Biochemist: The target is a KTSC domain-containing protein from Alkalihalobacterium: MTLSYTTIDTENIESIAYDKTTKKFHVRFKTGEIFVYYAVTEQSYVSFMASNEKENYYLKMIKGKYEERKVS

The starting binder is a nanobody, numbered sequentially along its chain: QVQLQESGGGLVQAGGSLRLSCAGSGRLSDYDSLAWFRQAPGKEREFVSSINTSDGSTVYRDSVKGRFTIARDNAANAVYLQMNSLKPEDTAVYYCAAFDFSLSLVYWGQGTQVTVSS

This is the structural model for those sequences.
Amino acid sequence: MTLSYTTIDTENIESIAYDKTTKKFHVRFKTGEIFVYYAVTEQSYVSFMASNEKENYYLKMIKGKYEERKVS
Amino acid sequence: QVQLQESGGGLVQAGGSLRLSCAGSGRLSDYDSLAWFRQAPGKEREFVSSINTSDGSTVYRDSVKGRFTIARDNAANAVYLQMNSLKPEDTAVYYCAAFDFSLSLVYWGQGTQVTVSS
């Protein structure tokens, strides 16, 4: 069990997790919905983590740029 | 958990070179990725380069490819950024960062100023 969600407290996003082995980026919204993004590059993830506007980064650079699956 | 200290910044003329260094208080190889970011006044902090500590693969911002090189020295417990062919638009505070992907944590250095005059 290597994946742990971290709270980031944006307007709509509650928490996130990145699985470096599978390149899956998990996003949990305050609605309770969880989306998984596939083949997310390390550059995208580190840039997301470094952003002062994380939800804006997500909307511009992740949402719609990677294969998405709703898992909850 | 880790404290990062950058050095090597300064004033340089366009076309010149600088080498930034980042030393860690703990083992940098224990992190998943080591990176350089930069921030110019009034702008957001932006990605410059990163190195994956497992396989040594490197990534560069497009605007610095061919001019900047990231490297690490495990024996010295340091990561470096060699900056060649510097341009005024490279002027920024440069930050070293260490990423723990499993905990979704990032640790930042204090930053070092790089100023490129024309």
């Amino acid at each position: 069990m290597t994946l742990s969600y971290t709270t980031i407290d944006t307007e709509n996003i509650e928490s996130i997790a990145y699985d470096k082995t599978t390149k899956k980026f998990h996003v949990r919204f305050k609605t309770g919905e969880i989306f998984v993004y596939y083949a997310v590059t390390e550059q995208s993830y580190v840039s997301f983590m470094a952003s002062n506007e994380k939800e804006n980064y997500y909307l511009k650079m992740i949402k719609g740029k990677y294969e998405e699956r709703k898992v909850s | 958990q880790v404290q990062l200290q950058e050095s090597g910044g300064g004033l340089v003329q366009a076309g010149g070179s600088l080498r930034l260094s980042c030393a860690g208080s703990g083992r940098l190889s224990d992190y998943d990725s080591l990176a350089w970011f930069r921030q110019a006044p009034g702008k957001e902090r932006e990605f410059v380069s990163s190195i994956n500590t497992s396989d040594g693969s490197t990534v560069y911002r497009d605007s610095v490819k061919g001019r900047f090189t990231i490297a690490r020295d495990n024996a010295a417990n340091a990561v470096y950024l060699q900056m060649n062919s510097l341009k005024p638009e490279d002027t920024a505070v440069y930050y070293c960062a260490a990423f723990d992907f499993s905990l979704s944590l990032v640790y930042w250095g204090q930053g070092t100023q790089v100023t490129v005059s024309s």

How does it sit?

Structural biologist: Every structure and binding verdict here is computed, not measured. The binder covers a helical stretch of the target, from Glu42 to Ala50. In CDR3, Phe101 rests against the target's Tyr18, Lys20, Glu42, Tyr45 and Val46, and Phe99 against Val46 and Met49. Leu103 and Ser104 reach the target's Thr6. From CDR1, Asp32 forms a salt bridge with the target's Lys20, while CDR2 and the framework also lean on the helix. This is the parent sequence until a mutant with better predicted binding replaces it.

Biochemist: Is S54D with S102E a gain-of-affinity pair?

Structural biologist: Yes, predicted affinity improves, and both swaps enter the parent sequence. In CDR2, Ser54 has no stable contact, whereas Asp54 brushes the target's Lys20. In CDR3, Ser102 grazes the target's Ser4, and Glu102 also grazes Thr2 and Thr6. Negative charge near the lysine may help, but the contacts are light and neither swap is tested alone.

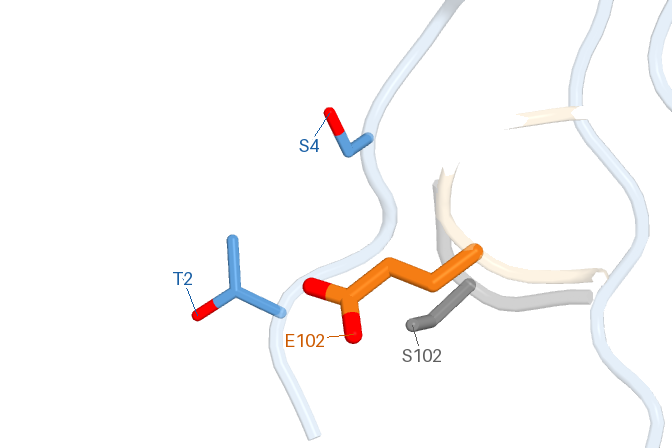
S102E near the target's Thr2 and Ser4, with the old side chain gray, the new one orange and target residues blue. These views use one predicted model apiece and draw its polar contacts as dashes; only those that persist from model to model count as bonds in the text.

Biochemist: Up, down or flat: how does S104Q affect binding?

Structural biologist: Down, by prediction. The binder's Ser104 lies against the target's Thr6 and hydrogen-bonds to Tyr45. Glutamine keeps Thr6 and reaches Ala17, but loses the hydrogen bond, and the binder shifts. The longer side chain probably needs more room than this spot offers.

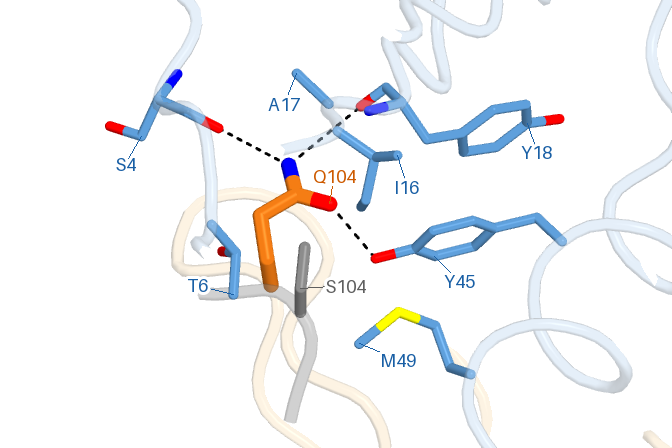
S104Q among the target's Thr6, Ala17 and Tyr45.

Biochemist: Would you expect N52K with F101N to bind less well than the parent sequence?

Structural biologist: Yes, much weaker binding is expected, and no reliable placement emerges. The mutant gives up Asn52, which hydrogen-bonds from CDR2 to the target's Glu42, and the broadly packed Phe101 ring. A small polar replacement for that ring could be costly, as could a lysine near the target's Lys20; their effects cannot be separated.

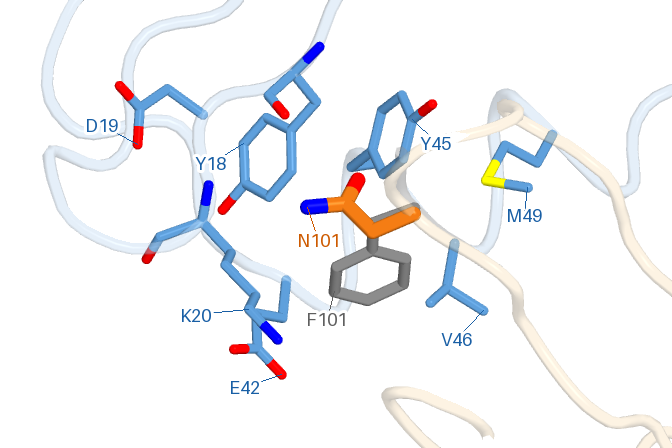
F101N overlaid on the parent's pose, near the target's Tyr18, Lys20, Tyr45 and Val46.

Biochemist: What does F101L with E102D do to binding?

Structural biologist: It weakens predicted binding. Leucine keeps most of the ring's partners but loses the target's Val46. Asp102 trades light contacts around the target's Ser4 for a salt bridge with Lys20. My inference is that the new charge pair cannot make up for poorer packing.

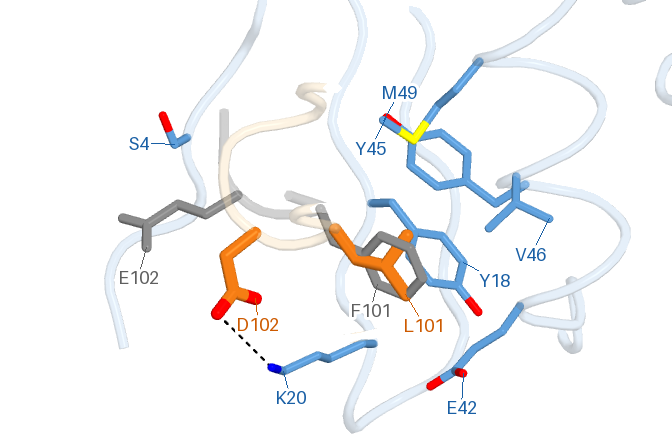
F101L and E102D with the target's Ser4, Lys20, Tyr45 and Val46.

Biochemist: Would F99L be worth keeping?

Structural biologist: No, predicted binding declines steeply. The binder's Phe99 covers the target's Val46 and Met49, and with leucine the complex cannot be modelled confidently. Greasiness alone seems insufficient; this patch may need the breadth of a ring.

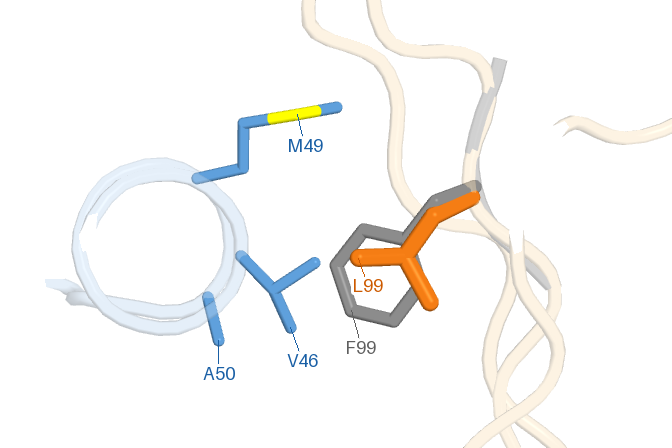
F99L superimposed on the parent's pose, beside the target's Val46, Met49 and Ala50.

Biochemist: How does N52D change affinity?

Structural biologist: It probably raises it, according to the prediction, so the parent sequence takes Asp52. The hydrogen bond to the target's Glu42 gives way to a salt bridge with Lys20, and the binder's Asp32 adds a backbone hydrogen bond to that lysine. These gains apparently outweigh having a negative charge close to Glu42.

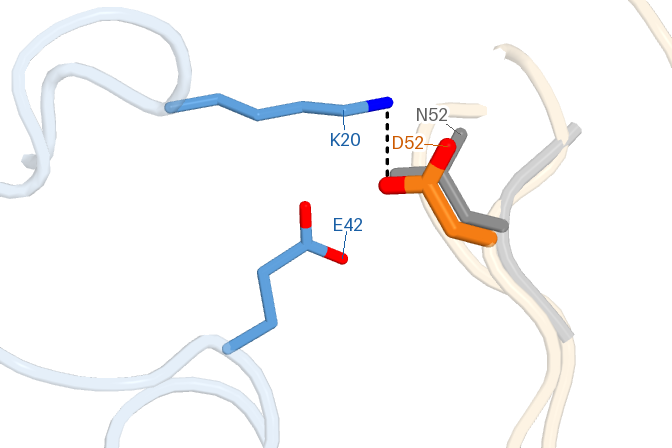
N52D with the target's Lys20 and Glu42.

Biochemist: Does L105E bring a gain in affinity?

Structural biologist: No, it reduces predicted affinity. Leucine and glutamate at this CDR3 position both just skim the target's Met49, so the contacts don't explain the loss. A charge may be unwelcome beside that nonpolar side chain.

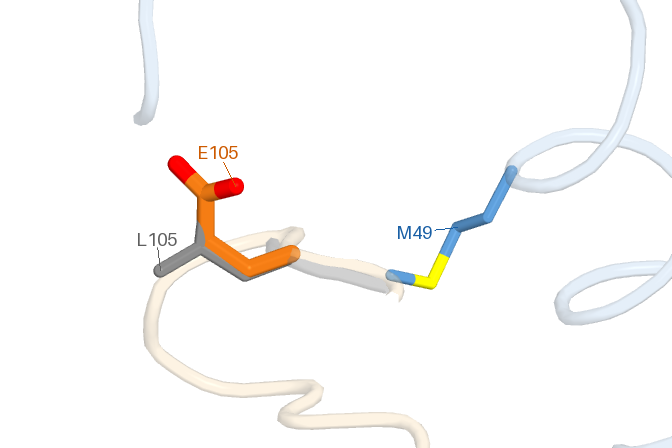
L105E beside the target's Met49.

Biochemist: Is binding up, down or flat with V59L?

Structural biologist: Up in the prediction, and Leu59 is carried forward. Valine at this CDR2 position touches only the target's Gln43, while leucine spans Glu42 too. Even polar residues have carbon stems to pack against, and the extra reach plausibly exploits them.

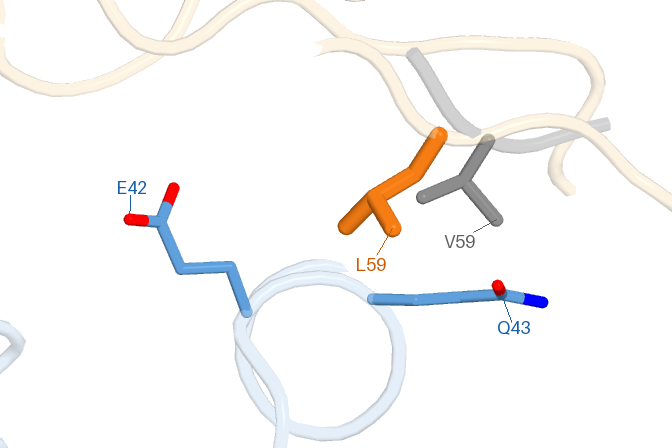
V59L against the target's Glu42 and Gln43.

Biochemist: Should D52S with L59V bind less well than the parent sequence?

Structural biologist: Yes, far weaker binding is anticipated. Ser52 loses the salt bridge to the target's Lys20 and hardly reaches Glu42, while Val59 retreats to Gln43 alone. The binder's Asp32 also loses its backbone hydrogen bond to Lys20, and its Phe37 loses the target's Val46. Two favorable swaps disappear together, so both likely contribute.

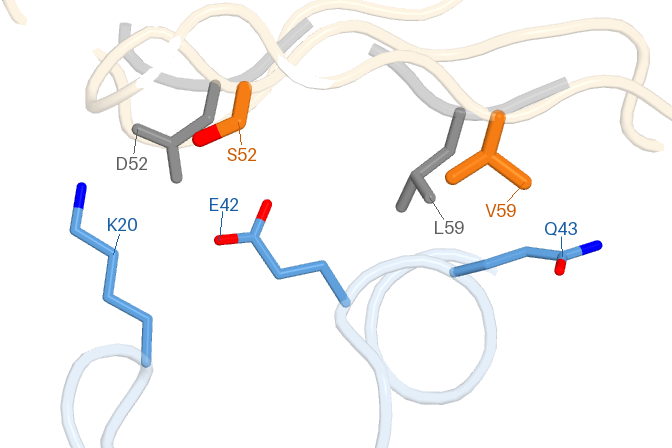
D52S and L59V near the target's Lys20, Glu42 and Gln43.

Biochemist: What happens to binding with S104A?

Structural biologist: Modelled binding strengthens, and Ala104 joins the parent sequence. Alanine gives up serine's hydrogen bonds to the target's Thr6 and Tyr45 but stays against Thr6. Meanwhile the binder's Phe101 and Glu102 gain backbone hydrogen bonds to Tyr45 and Thr6 respectively, and its Val106 meets the target's Met49. A smaller residue seems to let the loop settle. Glutamine's problem, then, was probably bulk more than a missing bond.

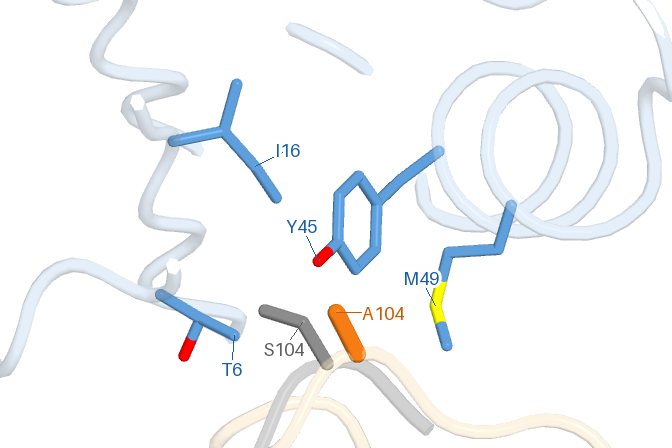
S104A among the target's Thr6, Ile16, Tyr45 and Met49.

Biochemist: On this parent sequence, is F99L worth adopting?

Structural biologist: No, computed binding declines. This time leucine does sit on the target's Val46 and Met49, as phenylalanine does. The binder's Glu102 gains contact with Ser4, but Asp52 loses its packing against the target's Glu42, and Ala104 against Thr6. The ring may help seat the rest of the interface.

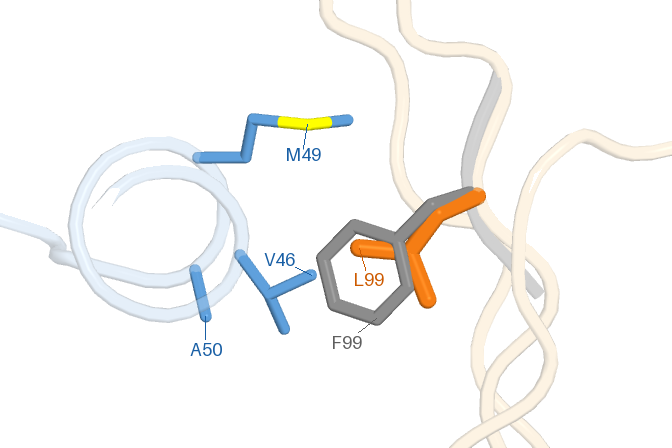
F99L with the target's Val46, Met49 and Ala50.

Biochemist: How does S57I with L103R change affinity?

Structural biologist: It likely raises it, going by the prediction, and both swaps are kept. Position 57 in CDR2 has no lasting target contact with either residue, and position 103 in CDR3 only grazes the target's Thr6 before and after. The contacts don't explain the gain, and neither swap can claim it alone.

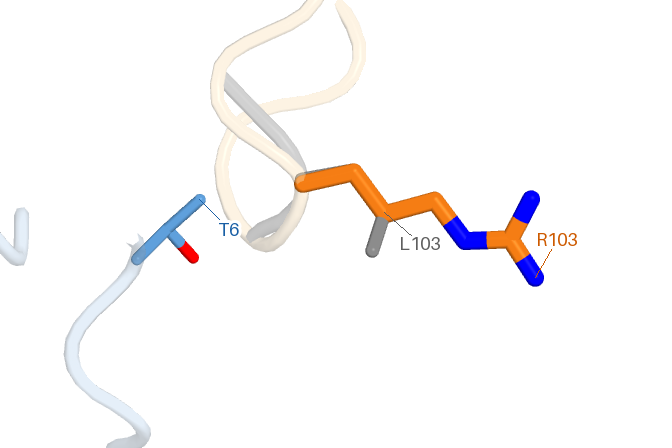
L103R near the target's Thr6.

Biochemist: Is F101L by itself a gain-of-affinity swap?

Structural biologist: No, predicted affinity falls sharply. Leucine keeps the target's Glu42, Tyr45 and Met49, with a backbone hydrogen bond to Tyr45, but loses Tyr18, Lys20 and Val46. The binder's Asp32 loses its backbone bond to Lys20, and Asp52 its packing against Lys20 and Glu42. The ring appears to hold the hydrophobic patch and the charged site together.

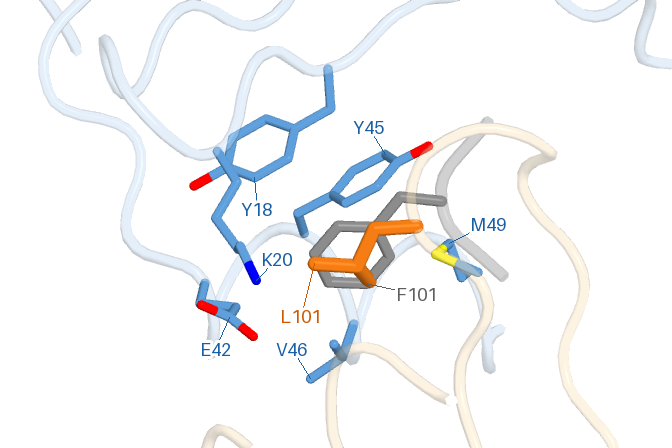
F101L among the target's Tyr18, Lys20, Glu42, Tyr45, Val46 and Met49.

Biochemist: And F101M with R103Q: up, down or flat?

Structural biologist: Down, by a large predicted margin. Methionine reaches the target's Tyr18, Lys20, Glu42 and Tyr45 but misses Val46 and Met49. Gln103 skims the target's Thr6 just as arginine does. I suspect a flexible chain cannot match the ring's coverage, though the second swap may contribute.

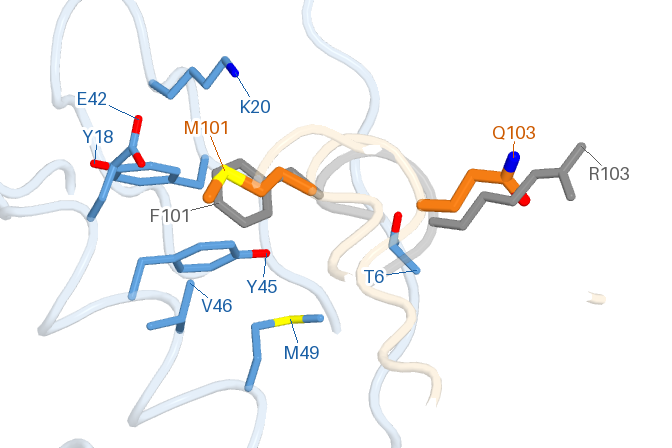
F101M and R103Q with the target's Thr6, Tyr18, Tyr45, Val46 and Met49.

Biochemist: Would you anticipate poorer binding from D32F with S33R?

Structural biologist: Yes, far poorer binding is predicted, with no trustworthy pose. In CDR1, Asp32 holds the target's Lys20 through packing, a salt bridge and a backbone hydrogen bond, while Ser33 lightly touches Glu42 and Val46. The mutant removes an acid and adds two bulky side chains, so lost attraction and crowding are both plausible.

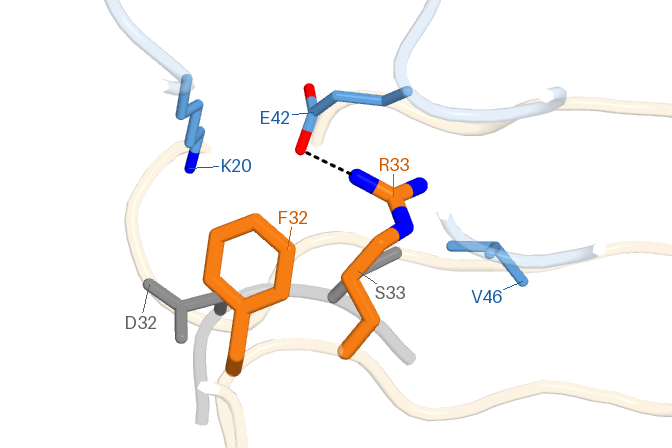
D32F and S33R near the target's Lys20, Glu42 and Val46.

Biochemist: What does D32R with D52G do?

Structural biologist: It greatly weakens predicted binding, leaving the binder's position uncertain. Both aspartates form salt bridges with the target's Lys20. Glycine has no side chain to offer, and arginine would presumably repel the lysine.

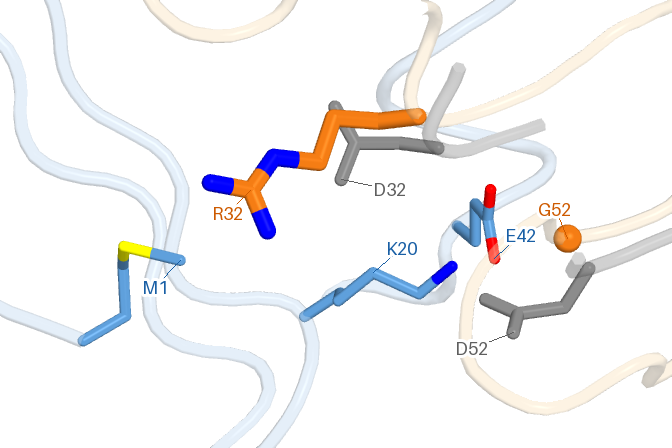
D32R and D52G near the target's Lys20 and Glu42.

Biochemist: Would D54K be worth taking forward?

Structural biologist: No, predicted binding drops substantially. In this parent sequence, Asp54 lies against the target's Lys20 and forms a salt bridge with it, whereas Lys54 scarcely touches it. This lone charge reversal supports the idea that the site prefers acidic neighbors.

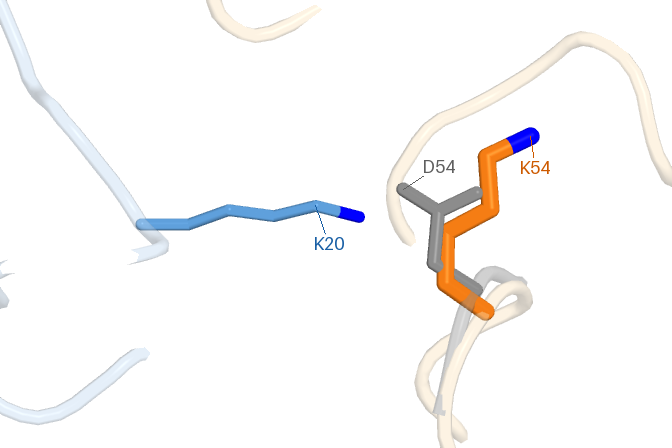
D54K beside the target's Lys20.

Biochemist: How does F99R change affinity?

Structural biologist: It probably lowers it a great deal, by prediction, and no dependable pose is found. Arginine replaces the ring covering the target's Val46 and Met49, and burying a charge against those nonpolar residues is likely costly.

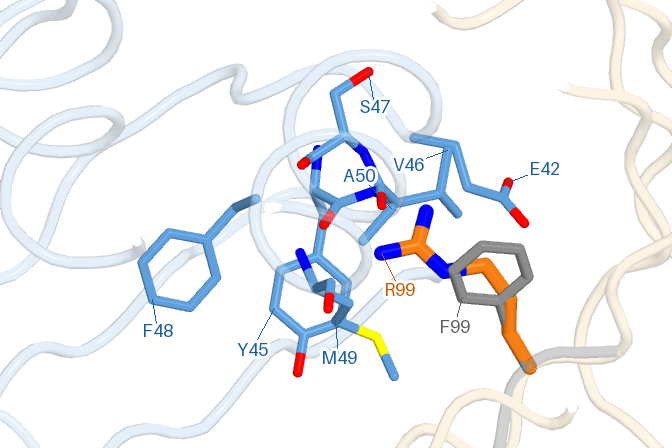
F99R laid over the parent's pose, near the target's Val46, Met49 and Ala50.

Biochemist: Which design comes out best overall?

Structural biologist: The one carrying N52D, S54D, S57I, V59L, S102E, L103R and S104A. It is predicted to bind far better than the starting design, with a confidently modelled interface: QVQLQESGGGLVQAGGSLRLSCAGSGRLSDYDSLAWFRQAPGKEREFVSSIDTDDGITLYRDSVKGRFTIARDNAANAVYLQMNSLKPEDTAVYYCAAFDFERALVYWGQGTQVTVSS

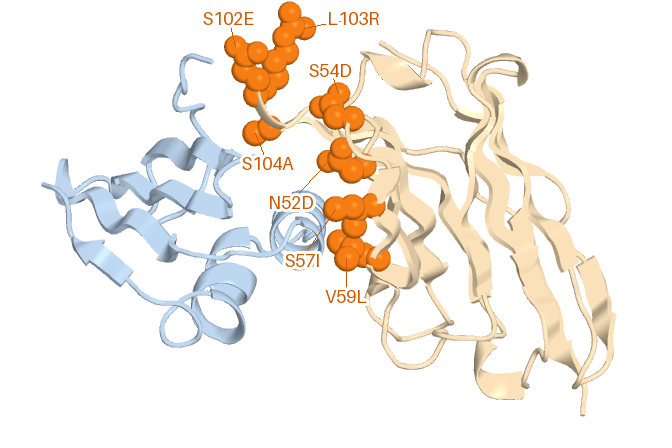
The whole final complex, with the target pale blue, the binder pale orange and side chains that differ from the start as orange spheres.

Biochemist: So what does this target want from a binder?

Structural biologist: The predictions favor an aromatic core beside an acidic cluster. The binder's Phe99 covers the target's Val46 and Met49, and Phe101 links that patch to Tyr18, Lys20, Glu42 and Tyr45. Aspartates at binder positions 32, 52 and 54 surround the target's Lys20. Leucine at 59 spans the target's Glu42 and Gln43, and a small alanine at 104 suits the space by Thr6. Framework residues Phe37, Phe47 and Trp108 lie along the helix throughout, though they are never varied.

The predictions argue against replacing either CDR3 ring, even with leucine, and against removing or reversing the negative charges around the target's Lys20. They also disfavor a long side chain like glutamine at binder position 104 and a glutamate at 105.